# Mutating a minibinder against a Staphylococcus tail assembly chaperone

The target is a tail assembly chaperone from Staphylococcus, or possibly one domain of it.

Target sequence: MEIKFNGKEYELSFGFKFMNDIDKKLGMEMNQLTMGQGISMLVPNLQEANPVAIGHTILAATSHHKKAPKTDEEISEVLDQVAEEQGYESFAEDVLKELGKRSMTQSLVPKEYRQAKKAAEKK

The site is mostly helical, with some loop residues, and mixes nonpolar side chains with polar and charged ones. The starting design, an 87-residue minibinder, met it with its third and fourth helices.

Starting sequence: GLERVLRELRALLAASPGMSAEEIEREAAEIFRRSGDPQLLEYYERESALARKVEPDEEARARRGLRSFVRGFEALAERRRARRRAQ

Backbone model:
Amino acid sequence: MEIKFNGKEYELSFGFKFMNDIDKKLGMEMNQLTMGQGISMLVPNLQEANPVAIGHTILAATSHHKKAPKTDEEISEVLDQVAEEQGYESFAEDVLKELGKRSMTQSLVPKEYRQAKKAAEKK
Amino acid sequence: GLERVLRELRALLAASPGMSAEEIEREAAEIFRRSGDPQLLEYYERESALARKVEPDEEARARRGLRSFVRGFEALAERRRARRRAQ
Repeated sequence: MEIKFNGKEYELSFGFKFMNDIDKKLGMEMNQLTMGQGISMLVPNLQEANPVAIGHTILAATSHHKKAPKTDEEISEVLDQVAEEQGYESFAEDVLKELGKRSMTQSLVPKEYRQAKKAAEKK
Repeated sequence: GLERVLRELRALLAASPGMSAEEIEREAAEIFRRSGDPQLLEYYERESALARKVEPDEEARARRGLRSFVRGFEALAERRRARRRAQ
């Protein structure tokens, strides 16, 4: 998944940095963040395609890039482009599916977004 | 703390169909201010600032914002309860 900003494409990362950034912003635990609390707050709002939740996702998922969008105005510009090119509902569903592919976050999304279990081997 | 703020936000959401956008936003702000928790108030102010940039329609912003607070805090409260039961 990627977004466009200032004529460049930035691939979204849903690794440890993304999770830590979301948990610090949204989790509201002092001194000892429990992994997944911020993501737990984010998920239901992504399911409703809330633009603020999508904005937080983009900010955290591109935060490893020095020139990525950082300000509210910059995020607003990216969101306008996401809405026009893909739509908020489709973009948010792709985010939820990415979270469902990762062992660290798959328990935090509904089962419909998780990677399907492979069929049992006959052999 | 969190459960009291959540309870007040849910009550506001239930009352919100008959309220104007201005009334909803004013009442939501008061809930966070009245909590006495600077982290909650800072969270509210940060969310509201971003919402004003990304959702200029006042009606949609007020109603979606309130619902967003409720949905997010419900999920956080449930996760905290599940963690306590597992310990």

All structures and binding effects described here were computed, and none was measured in an experiment. Each trial was compared with the reference, the best design up to that point. Mutations always refer to the binder.

## Trial 1: Q39I

Q39, on binder helix 3, only grazed target M28 and M30. With isoleucine there, computed binding stayed about level. The new side chain rested against target M28, and binder E55 picked up target P51, but neither contact brought a clear benefit. The starting design remained the reference.

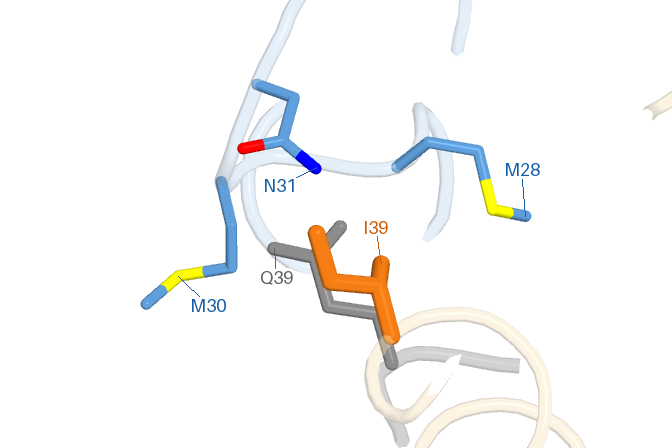
Q39I beside target M28, M30 and N31, with the old side chain gray, the new one orange and target residues blue. Each close-up shows one of several predicted models, with close polar atoms joined by dashes; only those that persist from model to model count as bonds in the text.

## Trial 2: S68E

S68, on binder helix 4, made backbone and side-chain hydrogen bonds with target N45. Glutamate was predicted to destabilize the complex severely and was dropped. It kept the backbone bond, but its side chain merely pressed against that asparagine. The position probably had too little room for a long, charged residue.

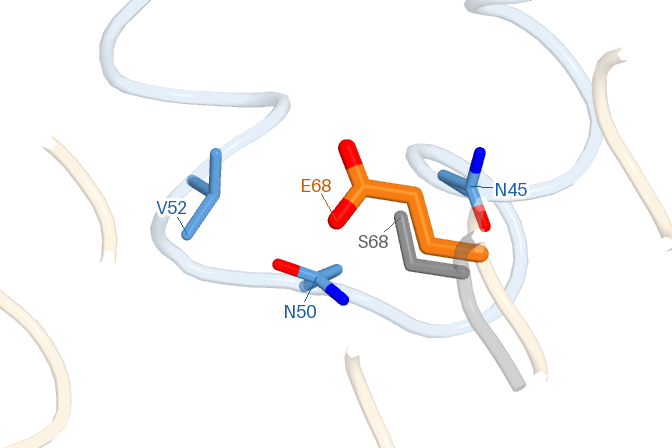
S68E with target N45, N50 and V52.

## Trial 3: R79F

Binder R79, on helix 4, hydrogen-bonded to the backbone of target M35 and lay against target G36 and Q37. Phenylalanine was predicted to boost binding, and this variant became the reference. The ring gave up the hydrogen bond, kept the other contacts and reached target S40 and L108. Covering this patch with a rigid, nonpolar group was apparently worth more than the lost bond.

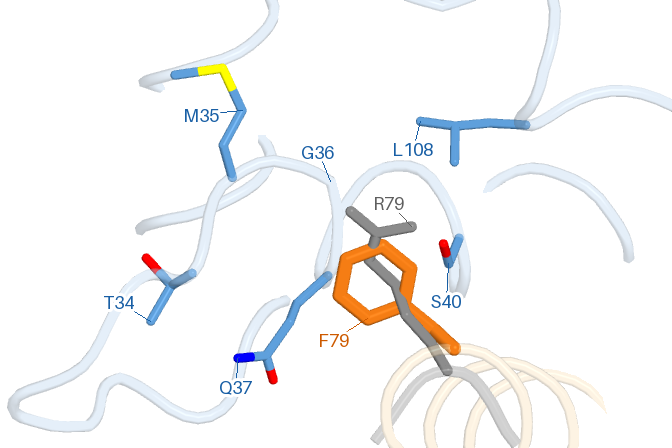
R79F among target M35, G36, Q37, S40 and L108.

## Trial 4: R71Q

Binder R71, on helix 4, touched target P44 and formed a salt bridge with target E48. Glutamine left computed binding essentially unchanged and was not kept. It still met the proline and hydrogen-bonded to the glutamate, suggesting that a neutral partner could stand in for the charge.

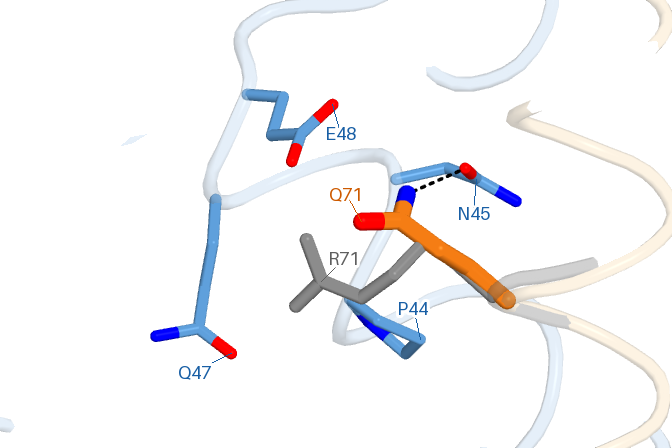
R71Q facing target P44 and E48.

## Trial 5: K53V + E55I + G72N

Binder K53, on helix 3, touched target D72, paired with target E73 and made a backbone hydrogen bond with target S76. The binder's loop residue E55 lay against target P51, and its helix 4 residue G72 skimmed target M41, P44 and N45. Computed binding went down sharply, so the set was discarded.

Of those partners, the valine retained only D72 and the isoleucine kept P51, while the asparagine met M41 and hydrogen-bonded to N45. Binder R67, S68 and F73 all lost contacts. A side chain in place of glycine may have pushed helix 4 away, though no mutation was tested alone.

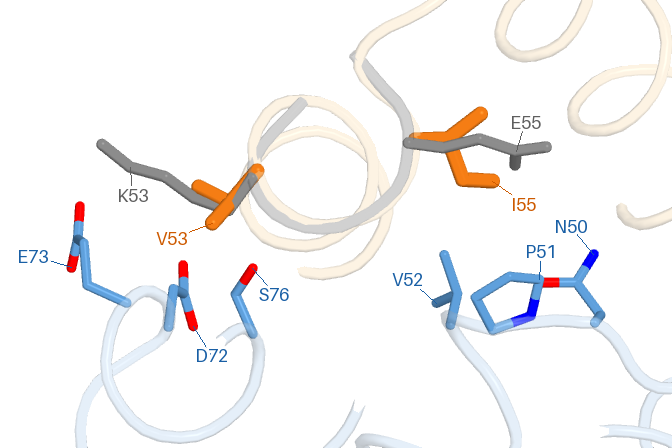
K53V and E55I near target P51, D72, E73 and S76.

## Trial 6: E47Q + S68K + G72V

Binder E47, on helix 3, hydrogen-bonded to target H56, while binder S68 and G72 sat close to target N45. The combination was computed to be highly unfavorable and was set aside. The variant could not be placed reliably on the target, so its contacts were unknown. Crowding at binder positions 68 and 72 would be consistent with the earlier trials.

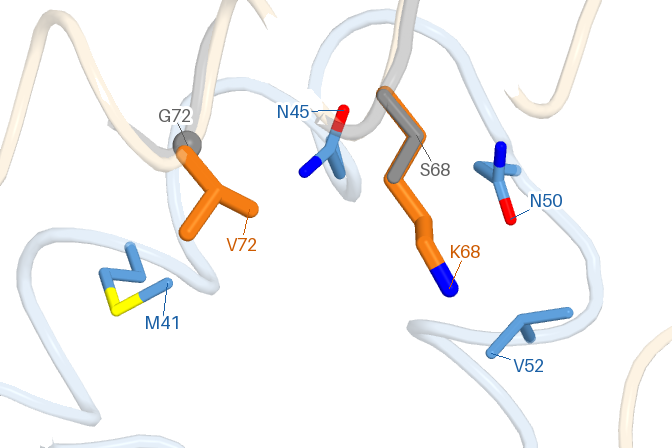
S68K and G72V laid onto the earlier design's pose, near target M41 and N45.

## Trial 7: R67V + S68A + A75L

On binder helix 4, R67 formed a salt bridge with target E48, S68 bonded to target N45, and A75 touched target P44. Together the mutations were predicted to diminish binding greatly, and none was kept. The binding geometry was too uncertain to interpret. Loss of the salt bridge or extra bulk against the proline might have contributed.

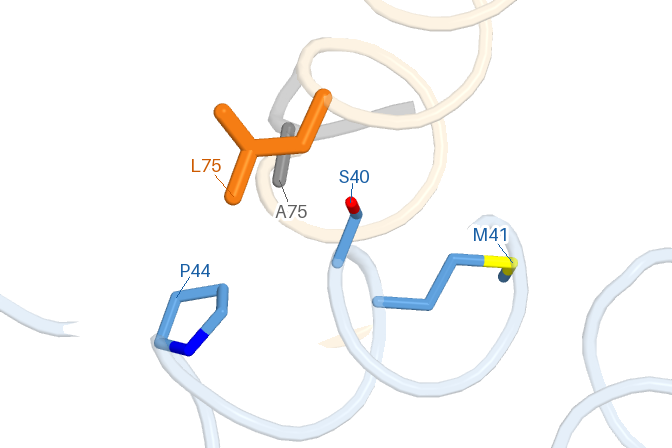
A75L near target S40, M41 and P44.

## Trial 8: Y43L + K53V + F79A

Binder Y43, on helix 3, lay against target M28 and M41. Binder K53 paired with target E73, and binder F79 covered the patch around target Q37 and L108. Computed binding fell, and the reference stood.

The leucine touched target L26 instead of the methionines, the valine lost lysine's polar bonds, and the alanine only brushed target S40. Removing both aromatic rings plausibly cost buried surface, although the individual effects could not be separated.

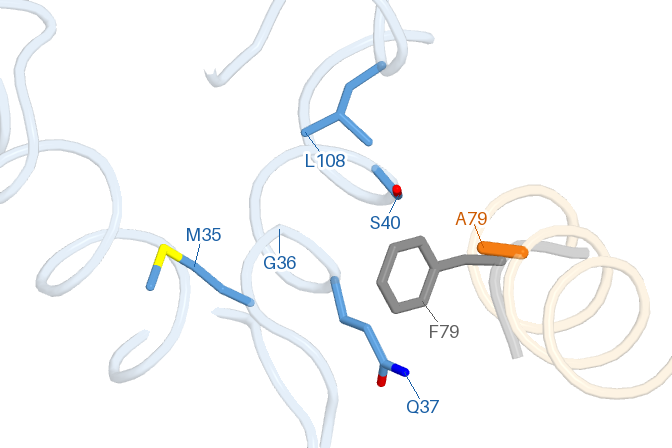
F79A with target G36, Q37, S40 and L108.

## Trial 9: E47S

Binder E47 leaned on target H56 and hydrogen-bonded to it. Serine was computed to be roughly neutral and was not adopted. It preserved the hydrogen bond, which may have been all this position needed. Nearby, binder Y43 shifted from target M28 to H56, and binder R46 left target K25 for a salt bridge with target D72.

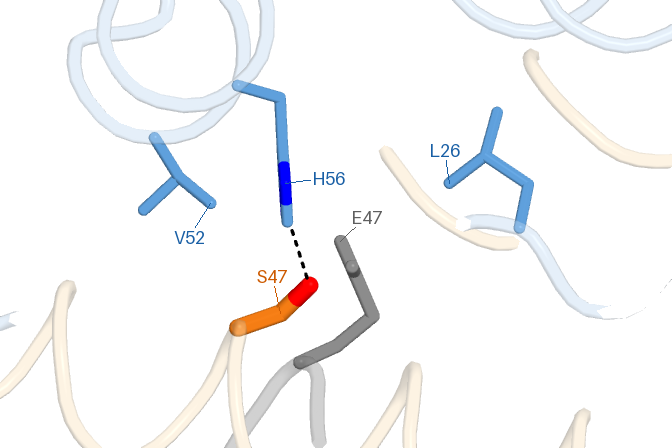
E47S beside target L26, V52 and H56.

## Trial 10: L40N

Binder L40, on helix 3, rested against target M28. Asparagine had little predicted effect on binding, so leucine stayed. The polar side chain hardly reached the methionine, suggesting that this contact contributed little. Elsewhere, binder L50 gained target I75 and binder E47 fitted less closely against target H56.

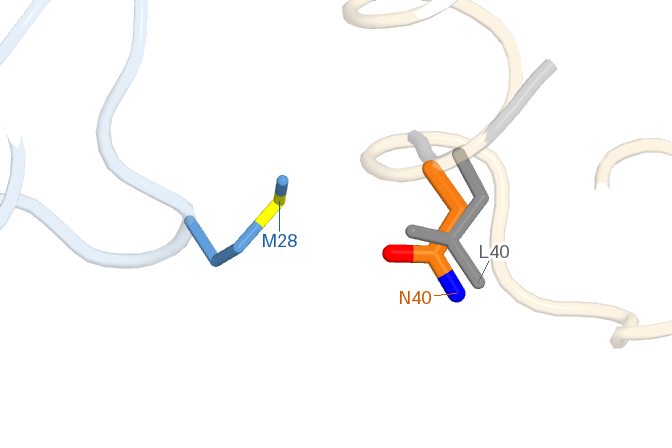
L40N next to target M28.

## Trial 11: Q39A + R71Y + G72L

Binder Q39 skirted the target loop from M28 to M30, binder R71 engaged target P44 and E48, and binder G72 lay near target M41. These mutations were predicted to destabilize the complex strongly and were not retained.

The alanine grazed target E29, and the tyrosine met target P44 and N45 while hydrogen-bonding to E48. The leucine reached target M30 and M41, while binder Y43 lost target M28 and M41. Bulk at binder position 72 may have displaced that ring, but this remained an inference.

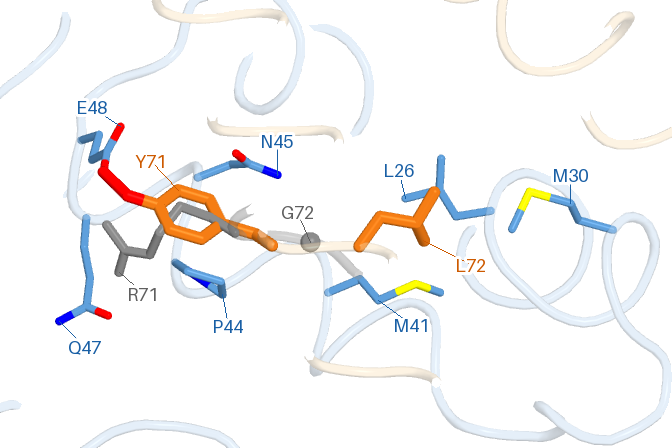
R71Y and G72L among target M30, M41, P44, N45 and E48.

## Trial 12: K53A + S68A + E78R

Binder K53 contacted target D72, E73 and S76, and binder S68 bonded to target N45. Binder E78, on helix 4, had no lasting partner on the target. Computed binding went up, and all three mutations entered the reference.

A53 lost the salt bridge but kept target D72 and the backbone bond with target S76. A68 kept its backbone bond with target N45, and R78 stayed clear of the target. These contacts did not explain the gain. Alanine's preference for helices or the more positive overall charge might have helped. The result also suggested that S68A alone had not caused the loss in trial 7.

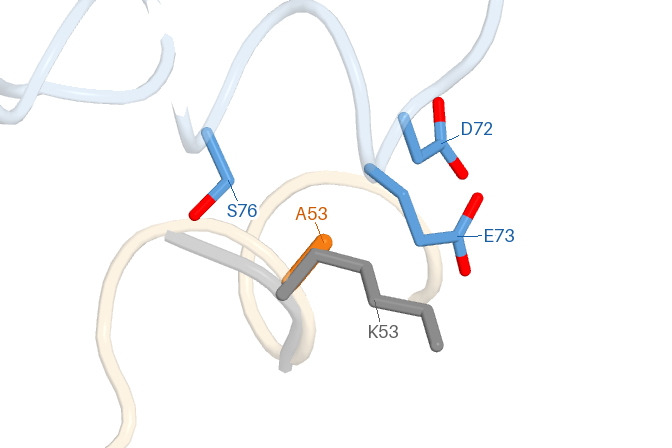
K53A near target D72, E73 and S76.

## Trial 13: A68G

Binder A68 held target N45 through a backbone hydrogen bond. Predicted binding was much the same with glycine, and alanine was retained. The bond survived, and binder R64 gained a contact with target N50. Small size seemed to matter more here than any particular side-chain group.

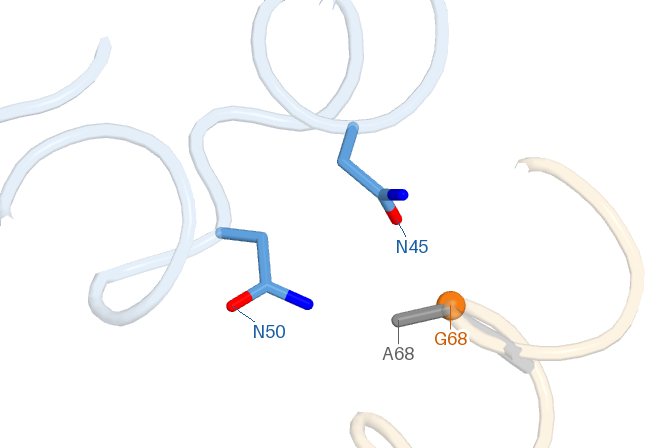
A68G with target N45 and N50.

## Trial 14: L50E

Binder L50, on helix 3, nestled against target V52, H56 and D72. Glutamate was computed to be unfavorable and was dropped. It formed a salt bridge with target K25 and a hydrogen bond with H56, but lost V52 and brought negative charge close to D72. The new polar bonds apparently could not offset the lost nonpolar fit and the repulsion.

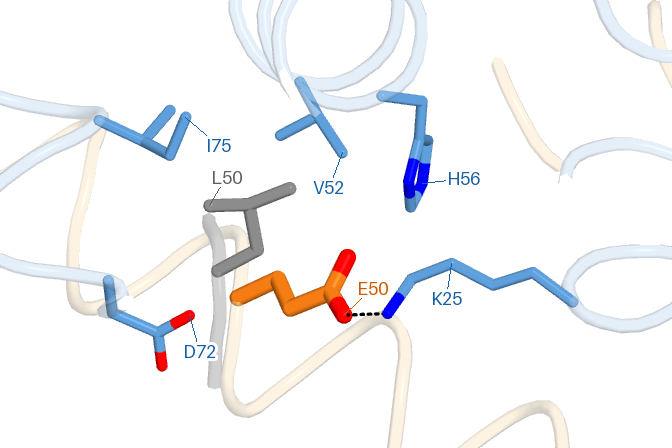
L50E among target K25, V52, H56 and D72.

## Trial 15: L50R

The same binder leucine, seated against target V52, H56 and D72, was replaced with arginine. This was predicted to diminish binding, so the reference held. Arginine touched H56 and formed a salt bridge with D72, yet also lost V52. Since either charge gave a loss, nonpolar contact with that valine was probably what mattered.

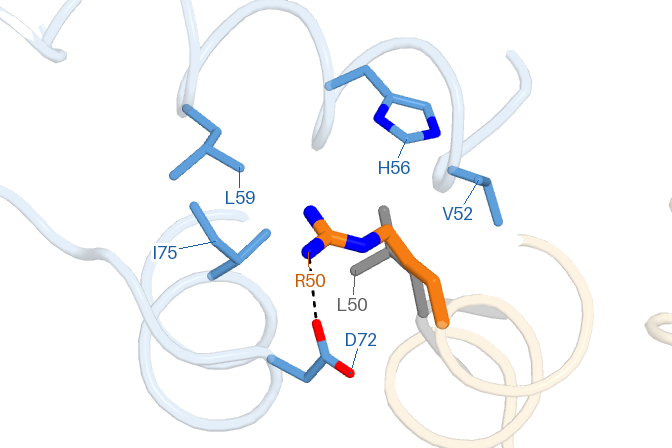
L50R among target V52, H56 and D72.

## Trial 16: E55T + R71E + F79Y

Binder E55 lightly touched target P51, binder R71 paired with target E48, and binder F79 covered target G36, Q37, S40 and L108. The set was predicted to destabilize the complex and was not carried forward.

Threonine remained marginal, while tyrosine kept the ring's contacts, added target T34 and hydrogen-bonded to the backbone of target M35. The new glutamate sat near target E48, against which binder R67 no longer rested. Charge repulsion was the likeliest cause, though it was not isolated.

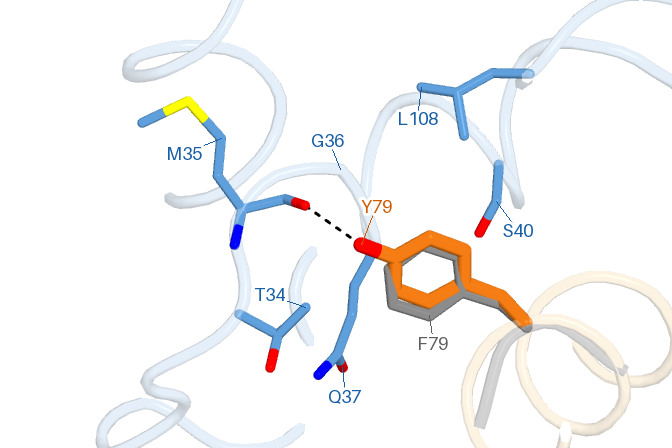
F79Y with target T34, M35, G36, Q37, S40 and L108.

## Trial 17: R83E

Binder R83, near the end of helix 4, touched target T34. Reversing its charge made no clear difference to computed binding, and arginine stayed. Glutamate kept the contact and added a hydrogen bond to the threonine, probably too exposed to water to count for much.

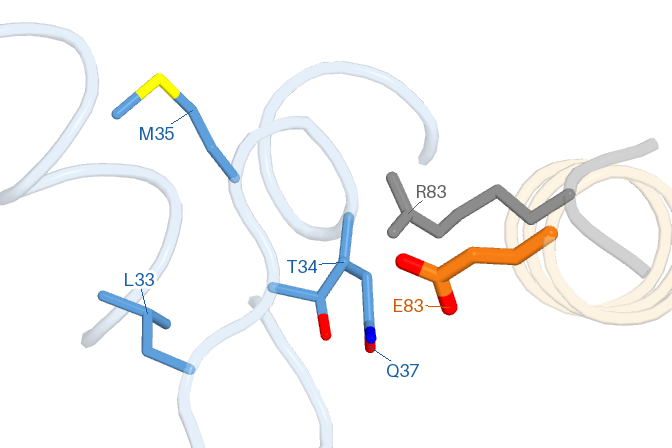
R83E beside target T34 and M35.

## Trial 18: L40D

Binder L40 still lay against target M28. Aspartate was computed to be about neutral and was not kept. Like asparagine, it only skimmed the methionine, which again pointed to a tolerant position at the edge of the interface.

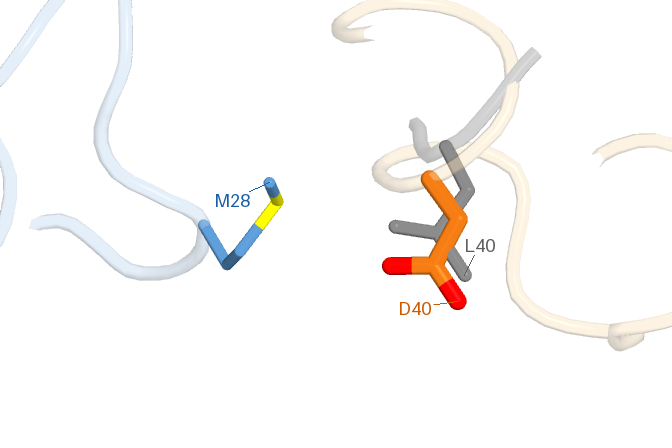
L40D next to target M28.

## Trial 19: R71Y

Binder R71 touched target P44 and held its salt bridge with target E48. With tyrosine, computed binding held steady, and the reference was unchanged. The ring lay against both residues without the ionic bond. This tolerance, though seen in a later reference, suggested that the loss in trial 11 came from its other mutations, most plausibly G72L.

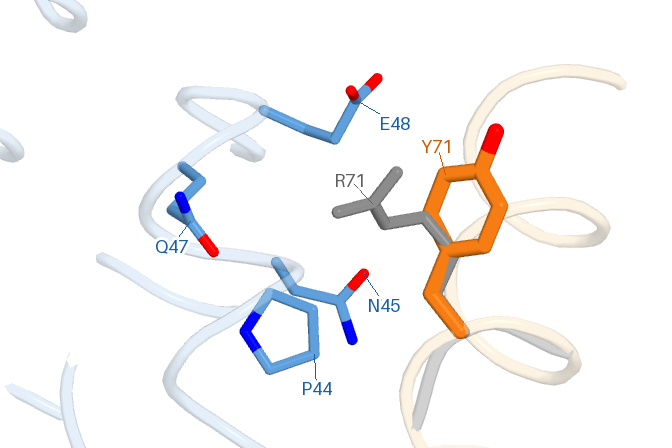
R71Y facing target P44 and E48.

## The final design

The best design came from trial 12 and carried K53A + S68A + E78R + R79F. It was predicted to bind far more strongly than the starting design, and its interface was modelled with confidence.

Final sequence: GLERVLRELRALLAASPGMSAEEIEREAAEIFRRSGDPQLLEYYERESALARAVEPDEEARARRGLRAFVRGFEALARFRRARRRAQ

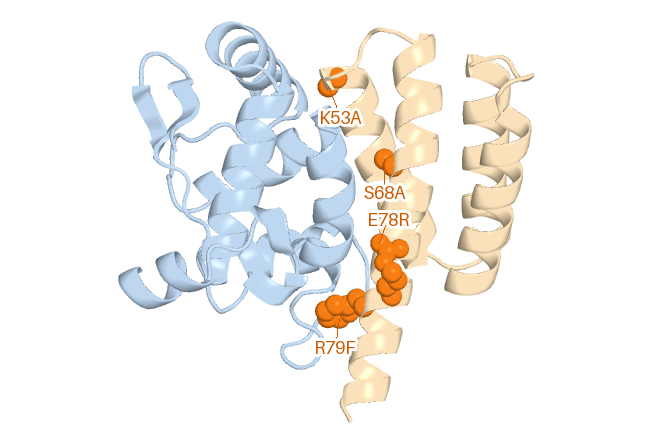
The final complex, with the target pale blue, the binder pale orange and side chains that differ from the start as orange spheres.

## What this target wants

The predictions favored nonpolar side chains at two binder positions: phenylalanine at 79, over target G36, Q37, S40 and L108, and leucine at 50, against target V52. Binder Y43, V54, F73 and L76 supplied further nonpolar contact, though none was tested alone.

Where helix 4 passed target M41, P44 and N45, the predictions favored small residues: alanine, glycine or serine at binder position 68, and probably glycine at 72. Every replacement of that glycine came with a large predicted loss, but always alongside other mutations. Binder R67 and A75 seemed worth keeping on thinner evidence.

Opposite target E48, binder position 71 accepted arginine, glutamine or tyrosine. Binder positions 39, 40, 47 and 83 tolerated the single mutations tried, and position 53 did not need its salt bridge. The predictions argued against a charge at binder position 50, long charged side chains at 68 and, less certainly, bulk at 72 or an acidic residue at 71.